# Mutating a nanobody against a bacterial CSD domain-containing protein

Target, a bacterial CSD domain-containing protein: MSNQVIGTVKWFNEAKGFGFISQANGNDLFVHFRNILGDGFKKLIEGDQVSFTVGKGPKGLQAENVTTI

Starting nanobody, numbered sequentially rather than by an antibody scheme: QVQLVESGGGLVQAGGSLRLSCAASGFTFSKEFMHWYRQAPGKEREWVAAIDPSGSKTHYADSVKGRFTISRDNAKNTVYLQMNSLKPEDTAVYYCNVLKVFSDDDDENYWGQGTQVTVSS

All structures and binding outcomes here were predicted by computation, and none was measured.

## F33V/N109D

In the binder's CDR1, Phe33 lay against the target's Trp11, Asn13, Lys16 and Phe18. In CDR3, Asn109 touched target Pro58 and hydrogen-bonded to its backbone. In the F33V/N109D variant, the binder's predicted hold on the target was stronger, and this became the best design so far.

The smaller Val33 touched only target Phe18, while Asp109 formed a salt bridge with target Lys59. The new charge pair may have outweighed the lost packing, although the two mutations were not tested separately.

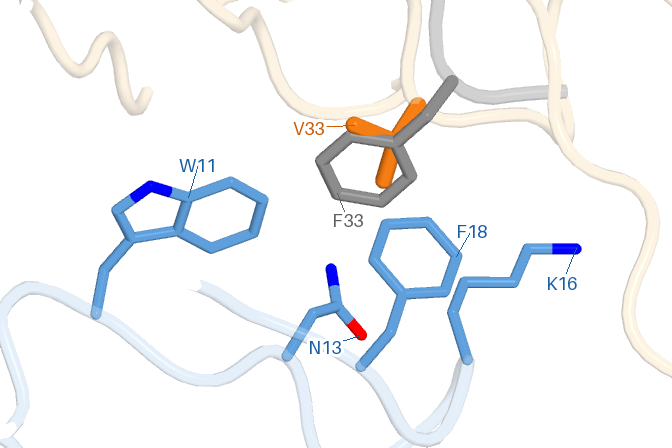
F33V beside target Trp11, Asn13, Lys16 and Phe18, with the old side chain in gray, the new one in orange and the target's residues in blue. Throughout, dashed lines are the polar contacts of just the one model drawn; the text goes by what most predictions agree on, which may be fewer bonds.

## E32Q/D104R

The binder's Glu32, in CDR1, formed a salt bridge with target Lys16, and Asp104, in CDR3, only grazed target Arg34. The takeaway for E32Q/D104R was that predicted binding deteriorated sharply.

The variant could not be placed reliably on the target, so its contacts were unknown. Glutamine resembles glutamate in shape but lacks its charge, making loss of the Lys16 salt bridge one plausible cause.

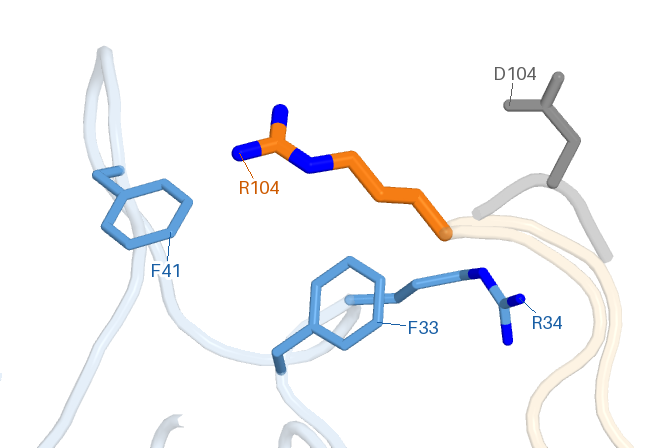
D104R, overlaid on the earlier design's pose, with target Phe33, Arg34 and Phe41.

## T28I/D107E

The binder's Thr28, in CDR1, had no lasting contact with the target. Asp107, in CDR3, touched and hydrogen-bonded to target His32 and formed a salt bridge with Arg34. The computation for T28I/D107E gave weaker binding, and the variant was set aside.

Ile28 made no lasting contact either, and Glu107 kept the aspartate's partners. Binder Asp104 now reached target Phe33, but target Arg34 lost its salt bridge with binder Asp105 and its hydrogen bond to the backbone of binder Phe102. CDR3 may have shifted, though neither mutation could be singled out.

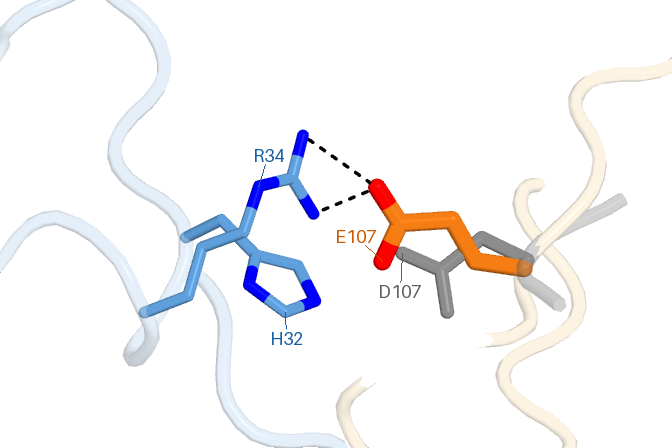
D107E with target His32 and Arg34.

## E32Q/D107E

These mutations changed the binder's acidic partners for target Lys16 (Glu32) and for target His32 and Arg34 (Asp107). Against the best design so far, the predicted outcome for E32Q/D107E was a large loss.

No dependable complex emerged. Glu107 had kept its contacts in the previous variant, so suspicion fell more heavily on removing the charge at position 32.

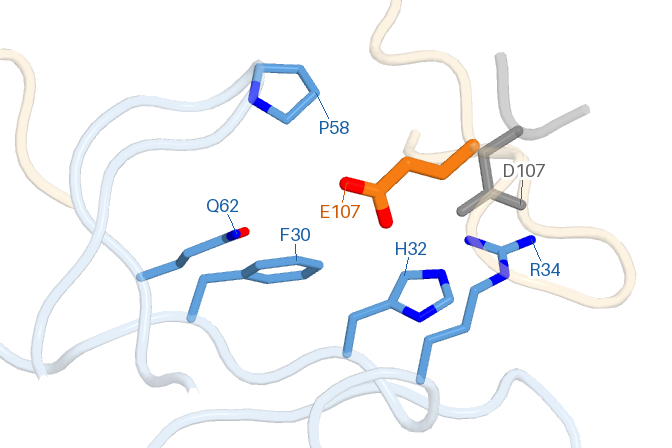
D107E, overlaid on the earlier design's pose, with target Phe30, His32, Arg34, Pro58 and Gln62.

## D104R/D107E

Both binder positions faced target Arg34: Asp104 brushed it, and Asp107 paired with it while also bonding to target His32. With D104R/D107E, binding was expected to be far poorer.

The binding geometry was too uncertain to interpret. Reversing one charge while lengthening a nearby side chain may have unsettled CDR3 in this design, but that did not establish how either mutation would behave alone.

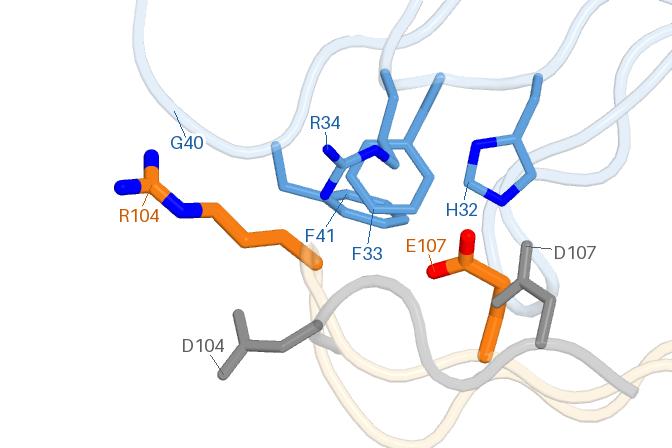
D104R and D107E with target His32, Phe33, Arg34, Gly40 and Phe41.

## E32Y/V33F

In CDR1, binder Glu32 paired with target Lys16, and Val33 rested on target Phe18. In the E32Y/V33F variant, the modelled hold on the target was much weaker.

There was no trustworthy pose to inspect. The starting design had accommodated phenylalanine at binder position 33, so the likelier difficulty was Tyr32, which cannot supply the negative charge that complements a lysine.

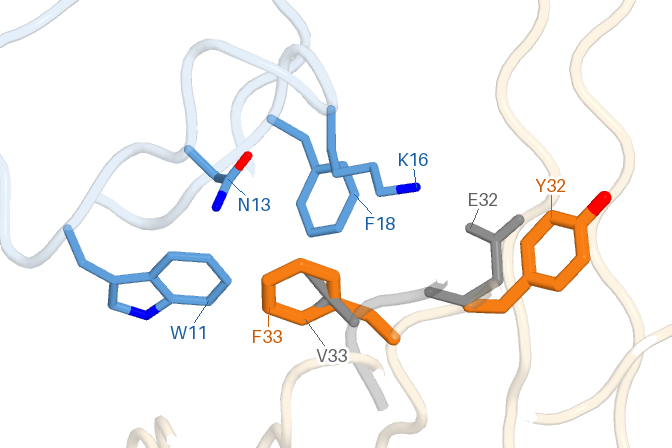
E32Y and V33F with target Trp11, Asn13, Lys16 and Phe18.

## E32Q/D104Q

Here neutral amides replaced binder Glu32, the partner of target Lys16, and Asp104, at the edge of target Arg34. The takeaway for E32Q/D104Q was a steep decline in predicted binding.

The variant found no convincing placement. E32Q had now fared badly with several different companions, which strengthened the inference that the Lys16 salt bridge mattered.

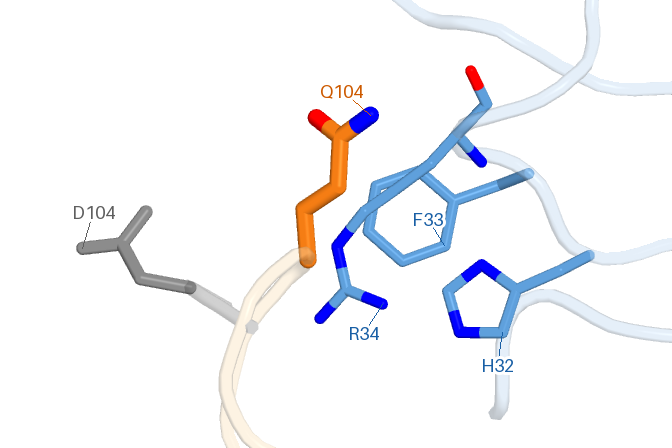
D104Q, overlaid on the earlier design's pose, with target His32, Phe33 and Arg34.

## D107L/D109I

In the binder's CDR3, Asp107 engaged target His32 and Arg34, and Asp109 engaged target Lys59. Much weaker binding was computed for D107L/D109I.

The prediction did not settle on a complex. Leucine and isoleucine side chains can form neither salt bridges nor hydrogen bonds, so they probably left these polar target residues without suitable partners.

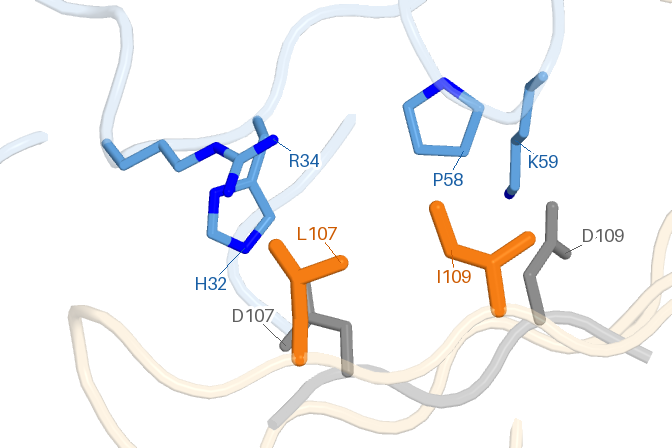
D107L and D109I with target His32, Arg34, Pro58 and Lys59.

## N97R/D105A

Binder Asn97, at the base of CDR3, hydrogen-bonded to target Lys59, and Asp105 formed a salt bridge with target Arg34. Relative to the best design so far, the expected outcome for N97R/D105A was a heavy loss.

No reliable arrangement was obtained. Arg97 would bring a long, positive side chain toward the target's lysine, while Ala105 would remove an acid near its arginine. Either could have contributed.

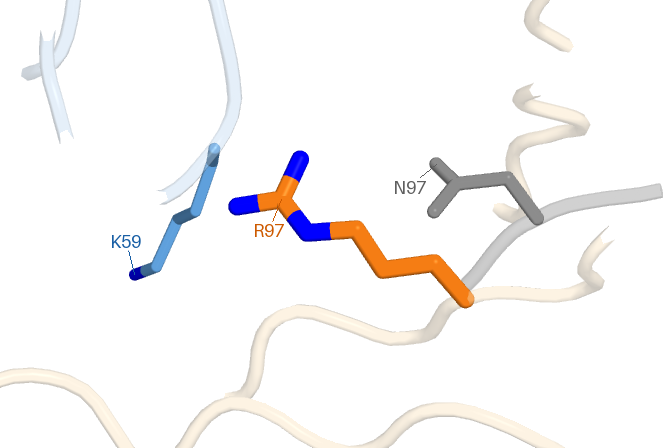
N97R with target Lys59.

## L99D/F102Y

Within CDR3, binder Leu99 nestled against target Phe18, Phe30 and Lys59, and the backbone of Phe102 hydrogen-bonded to target Arg34. With L99D/F102Y, predicted binding was roughly comparable, and F33V/N109D remained the best design so far.

Asp99 kept Phe18, gave up Phe30 and formed a salt bridge with Lys59, while Tyr102 lay against target His32 and Pro58. Elsewhere, the binder gained contacts with target Phe20, Asn27 and Lys59, but lost the Asp105 salt bridge, the Asp107 hydrogen bond and the packing of Val101. Gains and losses apparently balanced.

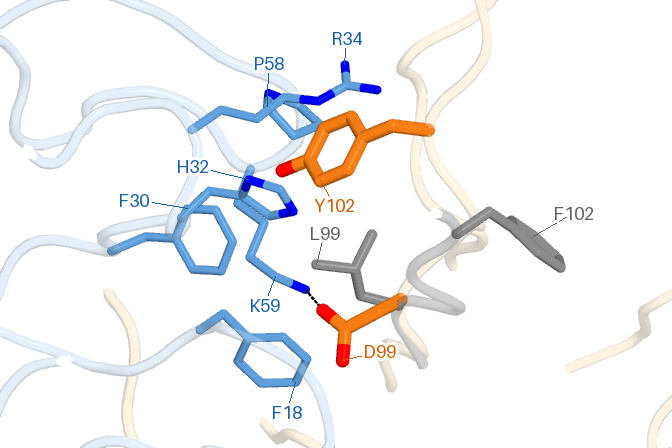
L99D and F102Y with target Phe18, Phe30, His32, Arg34, Pro58 and Lys59.

## V101M/D109Y

In CDR3, binder Val101 touched target Phe18, and Asp109 paired with target Lys59. In the V101M/D109Y variant, the predicted hold on the target was far weaker.

Its position on the target remained unresolved. As with D109I, the acid facing Lys59 was gone, but the starting design had managed with neutral Asn109. The added bulk of tyrosine or methionine may therefore also have mattered.

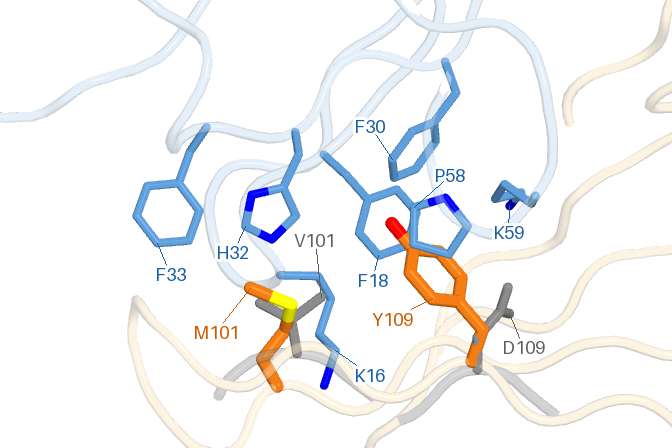
V101M and D109Y with target Lys16, Phe18, Phe30, His32, Phe33, Pro58 and Lys59.

## H35Y/L99Y

Binder His35, in CDR1, sat against target Trp11, and Leu99, in CDR3, against target Phe18, Phe30 and Lys59. The takeaway for H35Y/L99Y was that modelled binding deteriorated greatly.

No credible pose resulted. Aromatic rings often pack well together, but these positions already met the target's rings, and larger side chains may simply not have fitted.

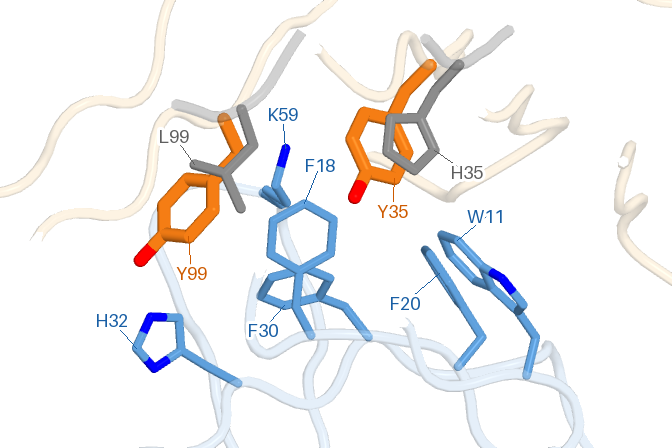
H35Y and L99Y with target Trp11, Phe18, Phe20, Phe30, His32 and Lys59.

## H35I/D107E

Binder His35 contacted target Trp11, while Asp107 held target His32 and Arg34. The computation for H35I/D107E gave tighter binding, and this became the best design so far.

Ile35 lightly touched target Trp11, Phe18 and Phe20, and Glu107 kept the hydrogen bond and salt bridge. Binder Val33 reached target Asn13, Trp47 bonded to target Asp28, and Asp104 met target Phe33, although the backbone hydrogen bonds of binder Lys31, Tyr60 and Phe102 disappeared.

D107E had accompanied only predicted losses before, which pointed toward Ile35 without isolating it. A compact, nonpolar side chain may have let the binder settle more closely on the aromatic surface.

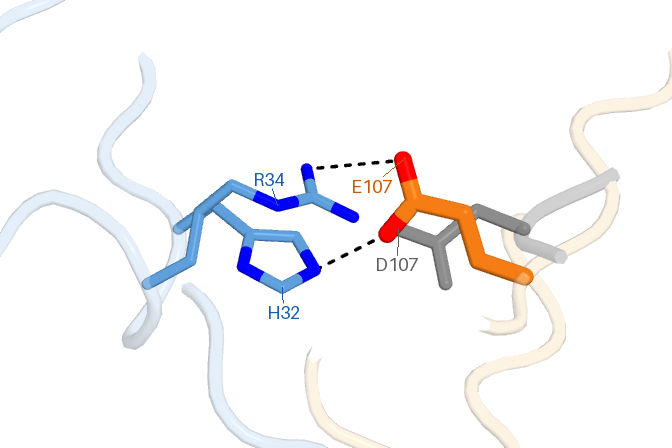
D107E with target His32 and Arg34.

## E32W/A50W

Binder Glu32 paired with target Lys16, and Ala50, in CDR2, lay against target Trp11. Compared with the new best design so far, the predicted outcome for E32W/A50W was a large loss.

The complex could not be modelled with any certainty. The charge facing Lys16 was removed again, and a tryptophan in the space of an alanine probably crowded the target's Trp11.

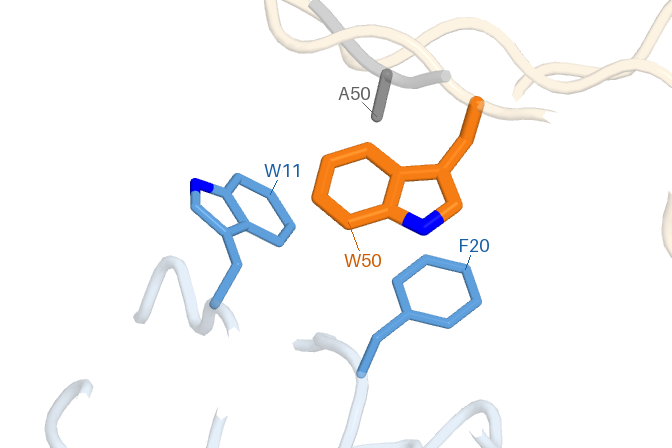
A50W with target Trp11 and Phe20.

## V33Q/V101D

Binder Val33, in CDR1, touched target Asn13, Lys16 and Phe18, and Val101, in CDR3, also rested on Phe18. With V33Q/V101D, binding was expected to be much poorer.

Gln33 contacted target Trp11 and Phe18 and hydrogen-bonded to Asn13, but Asp101 left Phe18 and only skimmed target Lys16 and His32. Some contacts appeared elsewhere, yet binder Asp104 lost target Phe33 and Arg34, and Glu107 lost its hydrogen bond to His32. Polar groups probably suited the Phe18 ring less well than the valines had, and the new hydrogen bonds apparently did not compensate.

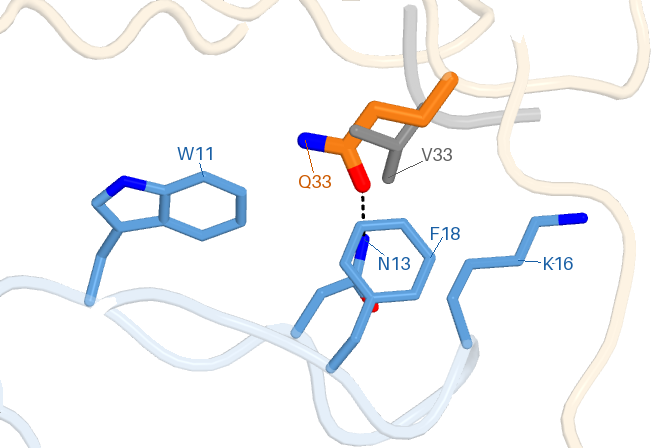
V33Q with target Trp11, Asn13, Lys16 and Phe18.

## D104R/E107D

In CDR3, binder Asp104 now touched target Phe33 and hydrogen-bonded through its backbone to Arg34, while Glu107 engaged target His32 and Arg34. In the D104R/E107D variant, the predicted hold on the target was stronger, and both mutations were kept.

Arg104 preserved the aspartate's contacts, and it also lay along target Arg34 and hydrogen-bonded to that residue's backbone. Asp107 retained the glutamate's bonds. Arginine's long side chain can pack against neighbors and donate hydrogen bonds, which may explain its fit despite the like charge nearby. Earlier D104R variants had carried Gln32 or Glu107 and lacked Ile35, so any benefit appeared to depend on context.

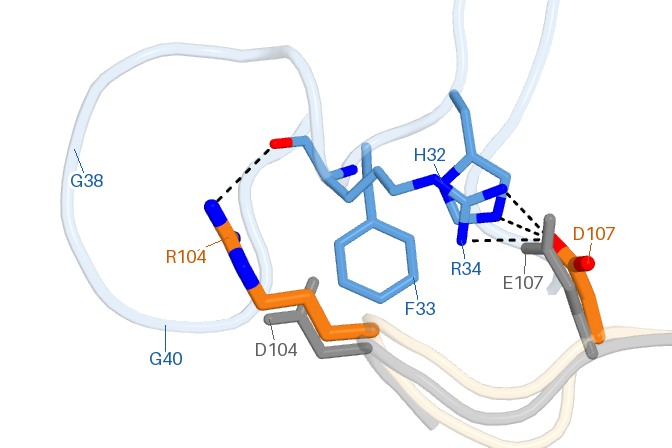
D104R and E107D with target His32, Phe33, Arg34, Gly38 and Gly40.

## The resulting design

The best design overall carried F33V/H35I/D104R/N109D, with position 107 back to aspartate. It had a confidently modelled interface and was predicted to bind far better than the starting nanobody.

Final sequence: QVQLVESGGGLVQAGGSLRLSCAASGFTFSKEVMIWYRQAPGKEREWVAAIDPSGSKTHYADSVKGRFTISRDNAKNTVYLQMNSLKPEDTAVYYCNVLKVFSRDDDEDYWGQGTQVTVSS

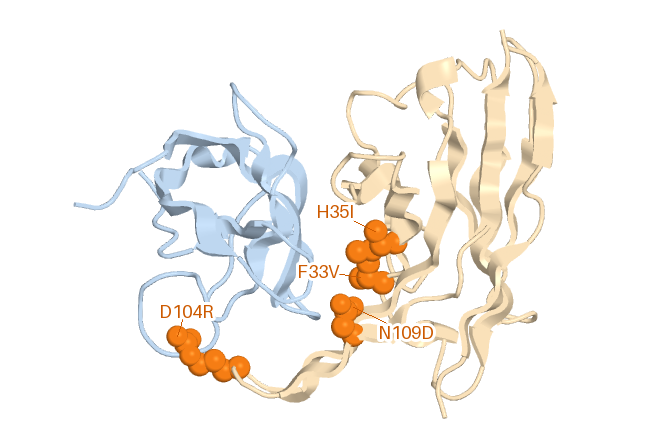
The whole final complex, with the target in pale blue, the binder in pale orange and the side chains that differ from the start as orange spheres.

## What this target wants from a binder

The predictions favored compact, nonpolar side chains over the target's aromatic strands. Binder Val33, Leu99 and Val101 covered Phe18, with Leu99 also reaching Phe30, while Ile35 and Ala50 met Trp11. Binder Tyr37, Trp47 and His59, never mutated, completed the packing on Trp11 and Phe20.

Around that patch, the predictions favored acids facing the target's basic residues: binder Glu32 with Lys16, Asp107 with Arg34 and His32, and Asp109 with Lys59, supported by Asn97. The unmutated Asp62 paired with target Lys10. Glutamate could also serve at binder position 107, and in the final context arginine at 104 suited the target's Phe33–Arg34 loop.

The changes to avoid were removing the acid at binder position 32, placing hydrophobic residues at 107 and 109, adding large rings at 35, 50 and 99, making 33 and 101 polar together, and combining Arg97 with Ala105. Because mutations always came in pairs, each of these predicted preferences remained an inference about the individual position.